# Designing a minibinder against GrpE

Target, protein GrpE from Candidatus Methanollivieraceae (possibly a single domain): MENKVRIEELTEELSKKEELYLRTLADFDNYRRRVERDKERVNAERERAILLELLEAMDNFGRALSSSSESSESSEGENIDDGVQLIYNQLLRILERHGVTPYESVGEKFNPELHEAILAISTDKYLSGTITAEMQKGYKIGDEVLRVAKVQVARND

Starting design, a 70-residue minibinder: PQELLKDIAEFAIKNGIKKLESGSPDSDEAKEAIKMIKRLMKAVEDMEKHGEDGLEELVRALKELMDFLQ

Co-folded model of the target and the binder:
């Protein structure tokens, strides 16, 4: 009788320890999976941030081209603006080769998946919600929006 | 994004060198441009050795040289 009771006690202890061990293994596996998901998310966020900084550099080129006068004092046709335009176009080709493409916004209907309205103008020349100006160019990577365009929209008051 | 940044960096370096060859090599602007090019070349090499850990420095060096190209 005493030996049978002792064997039952030891068997129950082994079962409880086995159960704790299995739960500990499951908890460790869940922790490991969470760590891997967090690493993947952080890496994706970092890569997106890097691409966005590159797009800021593209914005600077675009502004330089917009602020330049093609009919300045050096109107011989070969000037620095032509060289900047060539460099800009080649940078765009490099971006496109990697799946990063700009999209046109002016004249389109406002779409919150593609655009962020940062300005509104009261006018009756356009349908309400028509994009009248592009403040910052939007880009896609593949089919996904990498950066929405910042736009001015028409408002019919 | 490593391959995109490498392609853009190589493009910026080539055009930076072309701009230096067409200008005065003794100017303060030329000396600063040489520093930007060397920094970017170092950043590309570091990225190739260390991977994603070097991307932020590469982007900073690249943006600086791209401003020079404007």
């Amino acid at each position: 009788m005493e030996n049978k009771v002792r064997i039952e006690e030891l068997t129950e202890e082994l079962s409880k320890k086995e159960e704790l061990y299995l739960r500990t293994l499951a908890d460790f596996d869940n922790y490991r999976r969470r760590v891997e998901r967090d690493k993947e998310r952080v890496n994706a966020e970092r890569e997106r941030a890097i691409l966005l900084e590159l797009l800021e550099a593209m914005d600077n080129f675009g502004r330089a081209l917009s602020s330049s006068s093609e009919s300045s004092e050096s109107s011989e046709g070969e000037n620095i603006d032509d060289g900047v335009q060539l460099i800009y176009n080649q940078l765009l080709r490099i971006l496109e080769r990697h799946g990063v493409t700009p999209y046109e916004s002016v004249g389109e209907k406002f779409n919150p998946e593609l655009h962020e309205a940062i300005l509104a103008i009261s006018t009756d020349k356009y349908l309400s919600g028509t994009i009248t100006a592009e403040m910052q160019k939007g880009y896609k990577i593949g089919d996904e929006v990498l950066r929405v365009a910042k736009v001015q929209v028409a408002r019919n008051d | 994004p490593q391959e995109l940044l490498k392609d853009i960096a190589e493009f910026a370096i080539k055009n930076g060198i072309k701009k230096l060859e067409s200008g005065s090599p003794d100017s303060d602007e030329a000396k600063e441009a040489i520093k930007m090019i060397k920094r970017l070349m170092k950043a590309v090499e570091d990225m190739e050795k260390h991977g994603e850990d070097g991307l932020e420095e590469l982007v900073r060096a690249l943006k600086e040289l791209m401003d020079f190209l404007q």

The site is a helical surface of GrpE. Its hydrophobic middle includes Ile50, Leu54, Ala57, Phe61, Ile87, Leu91, Ile94 and Leu95, bordered by polar residues such as Arg46, Glu47, Glu53, Arg97 and His98. The binder meets it mainly with helices 1 and 3.

Each round mutates the binder and compares the variant with the working design, the best one so far. However plausible they look, all structures and outcomes here are computed, not measured.

## Round 1

Q: How do Leu4 to Arg, Lys63 to Tyr and Met66 to Val affect predicted binding?

A: The variant probably underperforms the working design by far, and has no reliable pose. Leu4 normally rests against target Leu54, Ile94, Leu95 and His98, a largely greasy spot where a charge seems ill suited. Lys63's salt bridges and Met66's packing are also at stake, so the blame cannot be assigned.

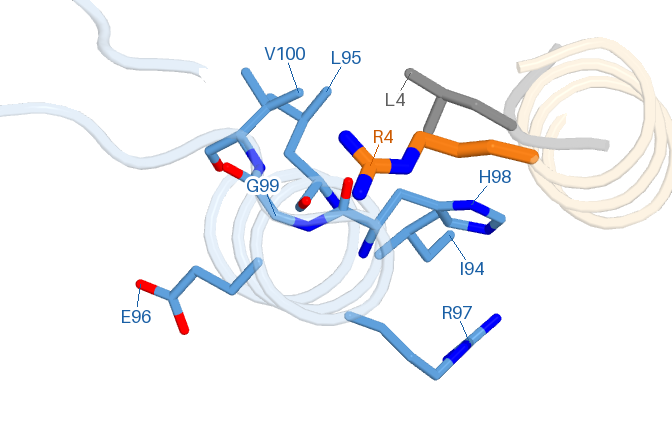
Leu4 to Arg, overlaid on the earlier pose near target Ile94, Leu95 and His98, with the old side chain gray, the new one orange and target residues blue. Dashes in these pictures mark polar contacts in a single prediction; some don't hold up in repeat predictions, and the text doesn't count them.

## Round 2

Q: After Lys63 to Val, Leu69 to Tyr and Gln70 to Arg, how does predicted binding compare?

A: It is far worse, and the binder cannot be placed with confidence. Valine cannot reproduce Lys63's salt bridges to target Glu53 and Glu56. The other two mutations add bulk near target Phe61, and any of the three could contribute.

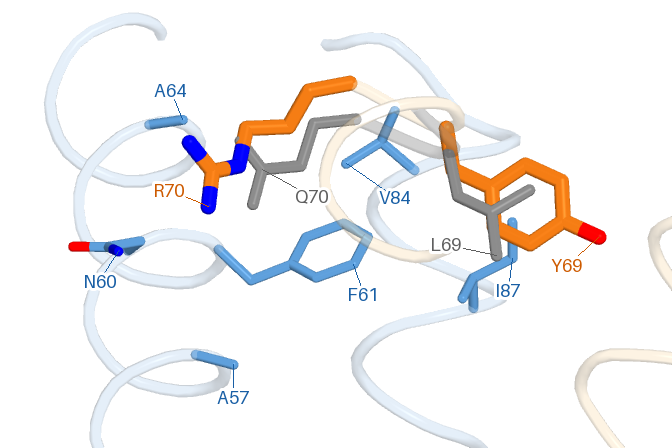
Gln70 to Arg and Leu69 to Tyr, with target Asn60, Phe61, Val84 and Ile87.

## Round 3

Q: Is the Leu4 to Tyr variant expected to out-bind the working design?

A: No, it is predicted to fall far short. This mutation alone leaves the binding mode uncertain. The niche formed by target Leu54, Ile94, Leu95 and His98 apparently suits leucine's compact, nonpolar shape better than a large ring with a hydroxyl.

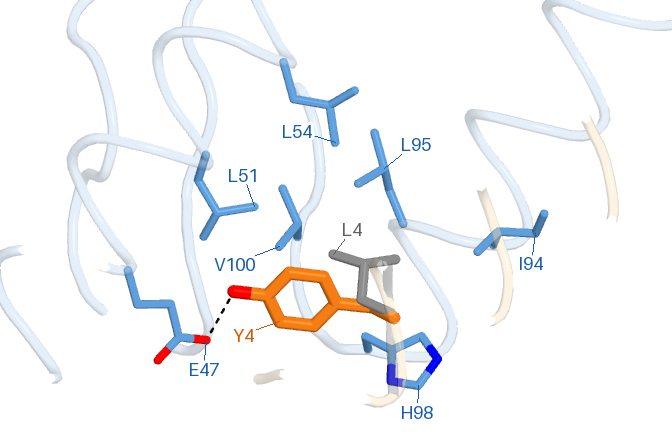
Leu4 to Tyr, with target Leu54, Ile94, Leu95 and His98.

## Round 4

Q: Could you say whether Glu3 to Leu, Asp53 to Asn and Met66 to Phe are favourable together?

A: No, they are predicted to be unfavourable. Phe66 keeps methionine's partners, target Ala57, Phe61 and Leu91, while positions 3 and 53 are marginal to the interface before and after. However, binder Val59 loses its packing on target Ile50. The rigid ring may shift helix 3, though it is not tested alone.

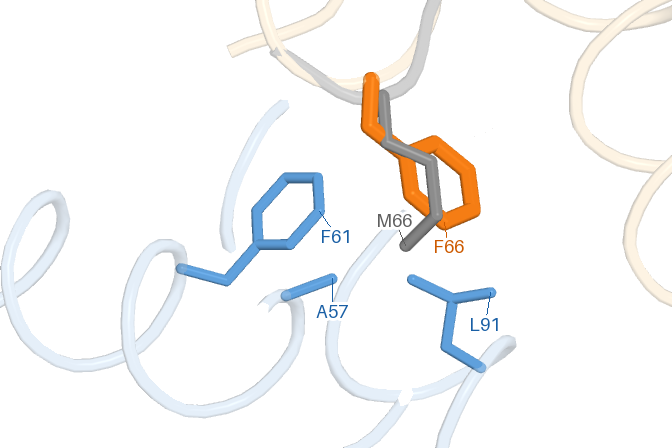
Met66 to Phe, with target Ala57, Phe61 and Leu91.

## Round 5

Q: What is the expected outcome of Asp7 to Phe, Phe11 to Met and Gly54 to Thr?

A: Binding is likely to be severely impaired, and no dependable pose emerges. Replacing Asp7 removes the group that forms a salt bridge with target Arg97 and a hydrogen bond with His98. Replacing Phe11 takes a broad ring off target Ile87, Gln90, Leu91 and Ile94. Either could be costly, and although Gly54 has no steady contact, its mutation cannot be cleared.

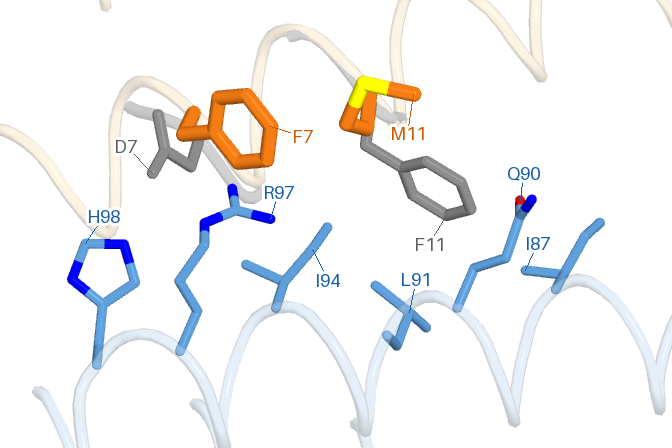
Phe11 to Met and Asp7 to Phe, overlaid on the earlier pose near target Ile87, Leu91, Ile94, Arg97 and His98.

## Round 6

Q: How does Lys63 to Gln affect predicted binding?

A: It probably underperforms the working design. Lysine lies along target Glu53 and pairs its charge with both Glu53 and Glu56. Neutral glutamine offers only a hydrogen bond to the Glu53 backbone, which seems a poor exchange on this acidic patch.

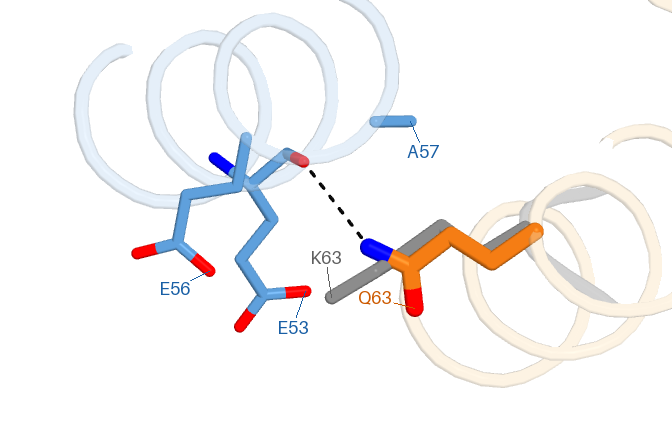
Lys63 to Gln, with target Glu53, Glu56 and Ala57.

## Round 7

Q: Following Glu52 to His, how does the binder compare in the model?

A: It is predicted to bind comparably, so the working design stays. Histidine keeps the backbone hydrogen bond to target Arg46, packs against Arg46 and Glu47, and removes a negative charge from beside Glu47. These apparent gains leave the outcome unchanged, suggesting that this side chain matters little.

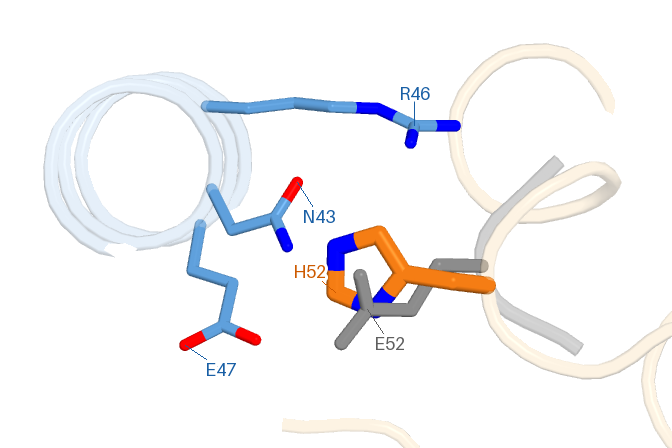
Glu52 to His, with target Asn43, Arg46 and Glu47.

## Round 8

Q: Can a variant with Pro1 to Ala, Leu4 to Ala and Glu56 to Trp out-bind the working design?

A: No, it is computed to fall far short, with its placement left in doubt. Alanine is probably too small for Leu4's niche. The variant also gives up the proline resting on target Glu47 and the acid that pairs with target Arg46, so several causes are possible.

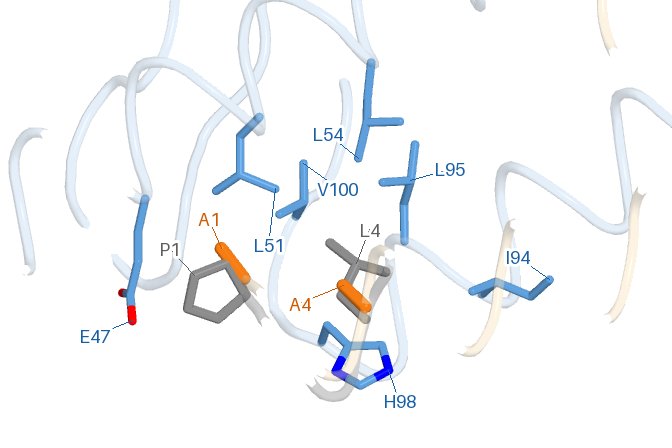
Leu4 to Ala and Pro1 to Ala, with target Glu47, Leu54, Ile94 and Leu95.

## Round 9

Q: Is Lys63 to Asn a favourable mutation?

A: No, it is predicted to be strongly unfavourable. The salt bridges vanish, asparagine only grazes target Glu53 and Ala57, and binder Met66 loses its packing on Ala57. Asparagine is shorter than glutamine and costs more, which suggests that reach matters here as well as charge.

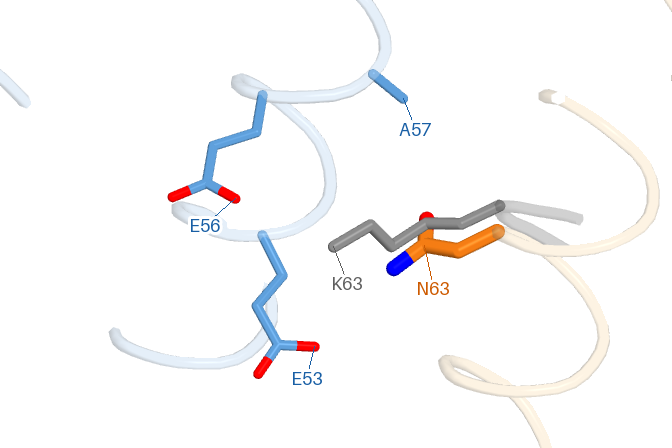
Lys63 to Asn, with target Glu53, Glu56 and Ala57.

## Round 10

Q: What outcome is expected from Glu52 to Asp, Asp53 to Pro and Gln70 to Arg?

A: Binding is likely impaired. Yet Asp52 gains a salt bridge to target Arg46, and Arg70 adds target Ala64 to glutamine's partners, Asn60 and Phe61. The contacts do not explain the loss. Pro53, which like the aspartate only brushes target Arg46, might disturb helix 3.

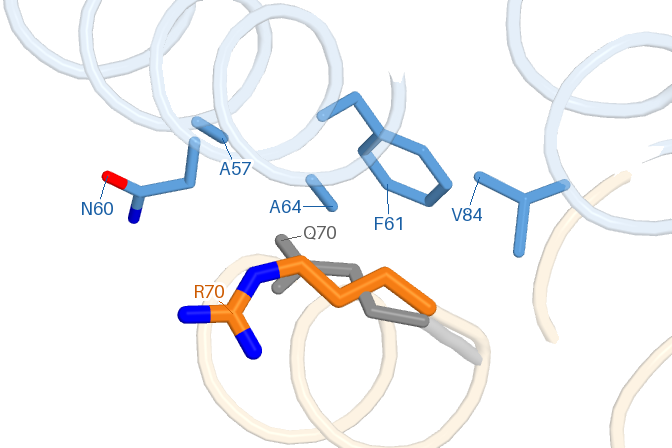
Gln70 to Arg, with target Asn60, Phe61 and Ala64.

## Round 11

Q: How does Ala12 to Leu affect predicted binding?

A: It probably outperforms the working design, and is carried forward. Alanine has no steady contact, and leucine only just reaches target Leu91, too light a touch to explain much. The larger side chain may instead firm up the packing around helix 1. In the new model, binder Ile8 also packs against target Leu91.

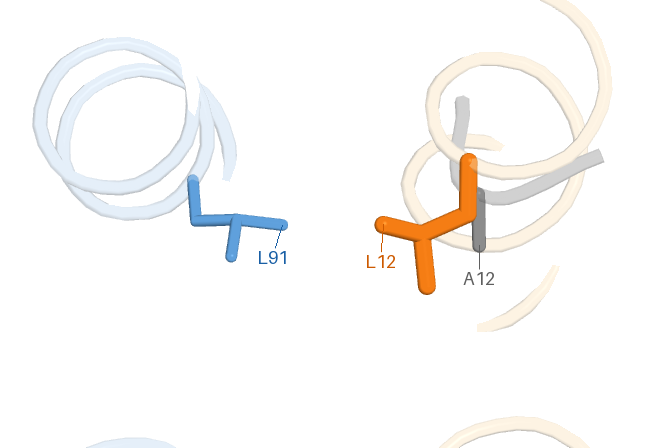
Ala12 to Leu, with target Leu91.

## Round 12

Q: Following Ile8 to Met, Lys63 to Met and Met66 to Val, how does the binder compare?

A: It is predicted to bind far worse, with no trustworthy pose. Ile8 sits against target Leu54, Leu91 and Ile94, and Met66 now against Ala57, Met58 and Phe61. Both stay hydrophobic but change shape, which may spoil the fit. Met63 also lacks the charge to pair with target Glu56, so the causes are entangled.

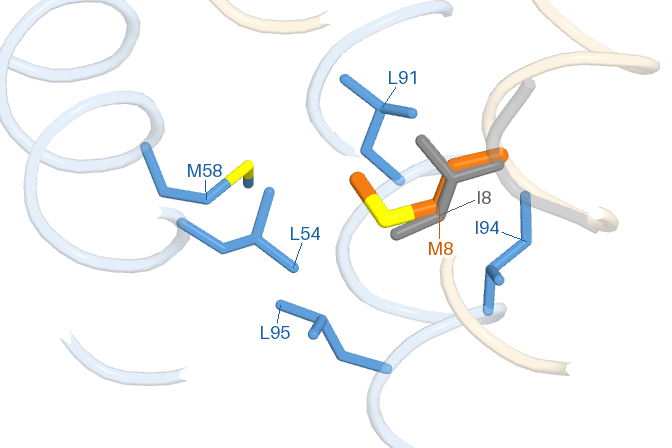
Ile8 to Met, with target Leu54, Leu91 and Ile94.

## Round 13

Q: Can Leu4 to Gln, Glu52 to Ser and Asp67 to Ile together beat the working design?

A: No, the predicted binding falls far short and the pose is unresolved. Glutamine puts a polar amide where leucine meets target Leu54, Ile94 and Leu95, making it a plausible culprit. Serine also forfeits Glu52's current salt bridge to target Arg46, while Asp67 only skims target Asn60.

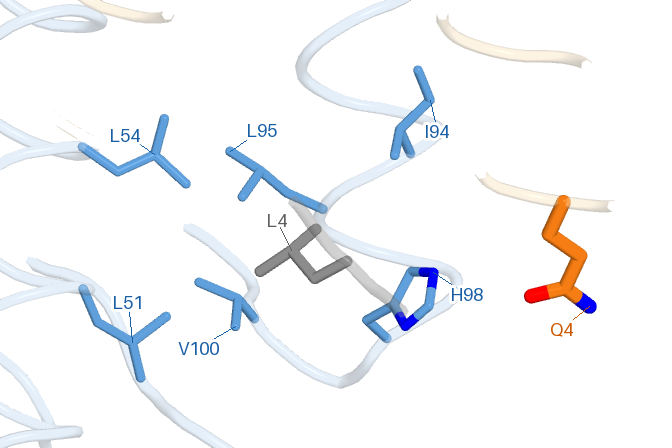
Leu4 to Gln, overlaid on the earlier pose near target Leu54, Ile94, Leu95 and His98.

## Round 14

Q: Would Leu69 to Tyr by itself be a favourable mutation?

A: No, the prediction is unfavourable. Leucine makes only glancing contact with target Val84, whereas tyrosine packs on Phe61 and Ile87, so the contacts do not account for the result. The ring's bulk or its hydroxyl may sit poorly among these nonpolar residues.

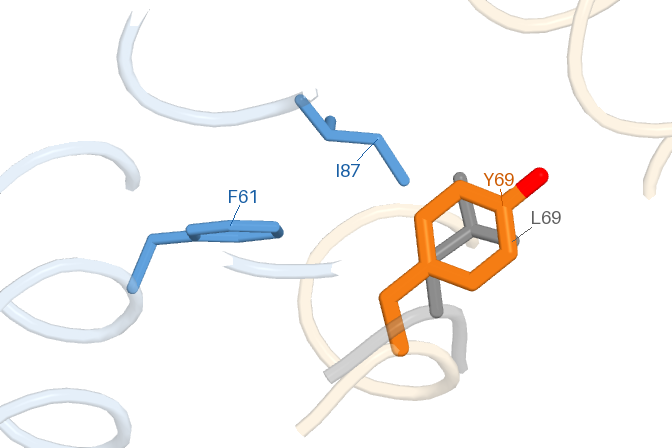
Leu69 to Tyr, with target Phe61 and Ile87.

## Round 15

Q: What is the expected outcome of Leu4 to His, Glu52 to Asn and Val59 to Leu?

A: Binding is likely to be greatly impaired, and the model finds no convincing placement. Histidine brings a polar ring to Leu4's hydrophobic niche, and the result fits the other replacements there. Still, Glu52's pairing with target Arg46 and Val59's fit on target Ile50 and Glu53 are altered too.

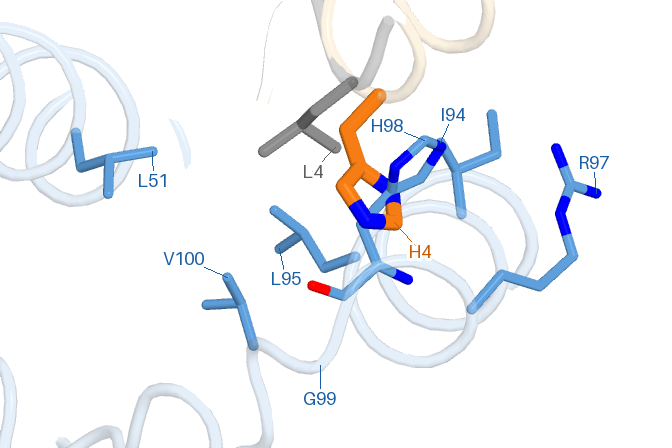
Leu4 to His, overlaid on the earlier pose near target Ile94, Leu95 and His98.

## Round 16

Q: How do Pro1 to Gln, Asp53 to Glu and Lys63 to Arg affect predicted binding?

A: The variant probably underperforms by a wide margin, and its pose is unreliable. Arginine retains the charge that pairs with target Glu56, so charge alone does not secure this combination. Its bulkier tip may fit badly, or losing Pro1's packing on target Glu47 may matter. Asp53 has only a faint contact with target Arg46.

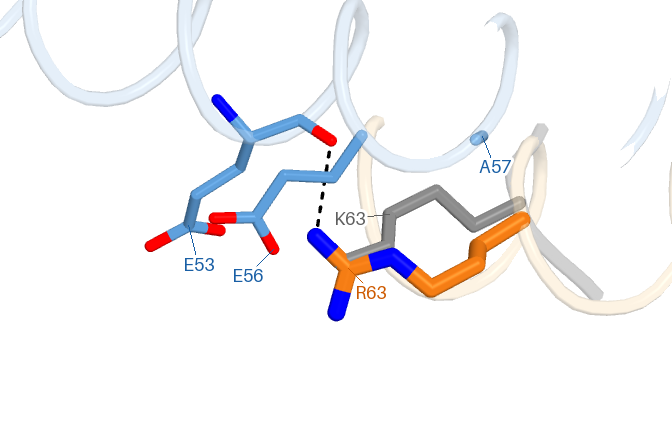
Lys63 to Arg, with target Glu53, Glu56 and Ala57.

## Round 17

Q: Following Glu45 to Asp, Val59 to Trp and Gln70 to Ser, how does the binder compare?

A: It is predicted to bind better and becomes the working design. Trp59 keeps valine's packing on target Ile50 and Glu53, extends to Leu54 and hydrogen-bonds to Glu53. Binder Met66 now reaches target Leu54 too. Ser70 rests on target Asn60 and Phe61, where glutamine had Phe61 and Ala64, and position 45, in helix 2, still has no steady contact. Tryptophan's broad ring and hydrogen-bond donor offer a plausible explanation, but no variant isolates it.

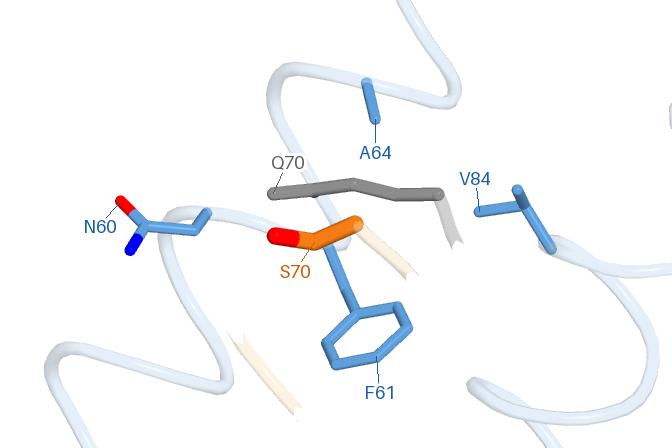
Gln70 to Ser, with target Asn60, Phe61 and Ala64.

## The best design

The best design carries Ala12 to Leu, Glu45 to Asp, Val59 to Trp and Gln70 to Ser. It is predicted to bind far better than the starting design, with a confidently modelled interface.

Final sequence: PQELLKDIAEFLIKNGIKKLESGSPDSDEAKEAIKMIKRLMKAVDDMEKHGEDGLEELWRALKELMDFLS

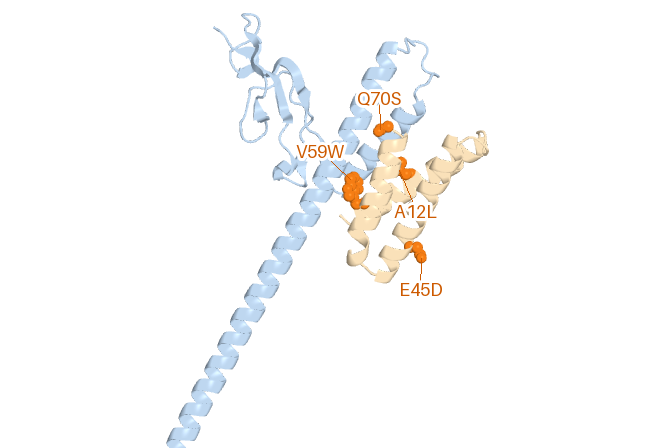
The whole final complex, with the target pale blue, the binder pale orange and side chains that differ from the start as orange spheres.

## What does GrpE want from a binder?

The predictions favour well-fitted hydrophobic side chains along helix 1: Leu4, Ile8 and Phe11 cover the target surface around Leu54, Leu91 and Ile94, with Leu12 at the margin. On helix 3 they favour Leu55 and Trp59 over target Ile50, and Met66 and Leu69 against target Phe61, although the support for Trp59 comes from a combined change.

At the rim, the favoured design has acids facing the target's arginines: binder Asp7 with Arg97 and binder Glu56 with Arg46. Lys63, beside the target's acidic patch, is preferred to glutamine or asparagine, though it is not among the main contacts in the final model. Position 52 tolerates histidine.

The predictions argue against replacing Leu4, since every such variant fares far worse, though only tyrosine is tested alone. They also disfavour shorter, neutral amides at position 63 and tyrosine at 69, where added contact comes with weaker predicted binding.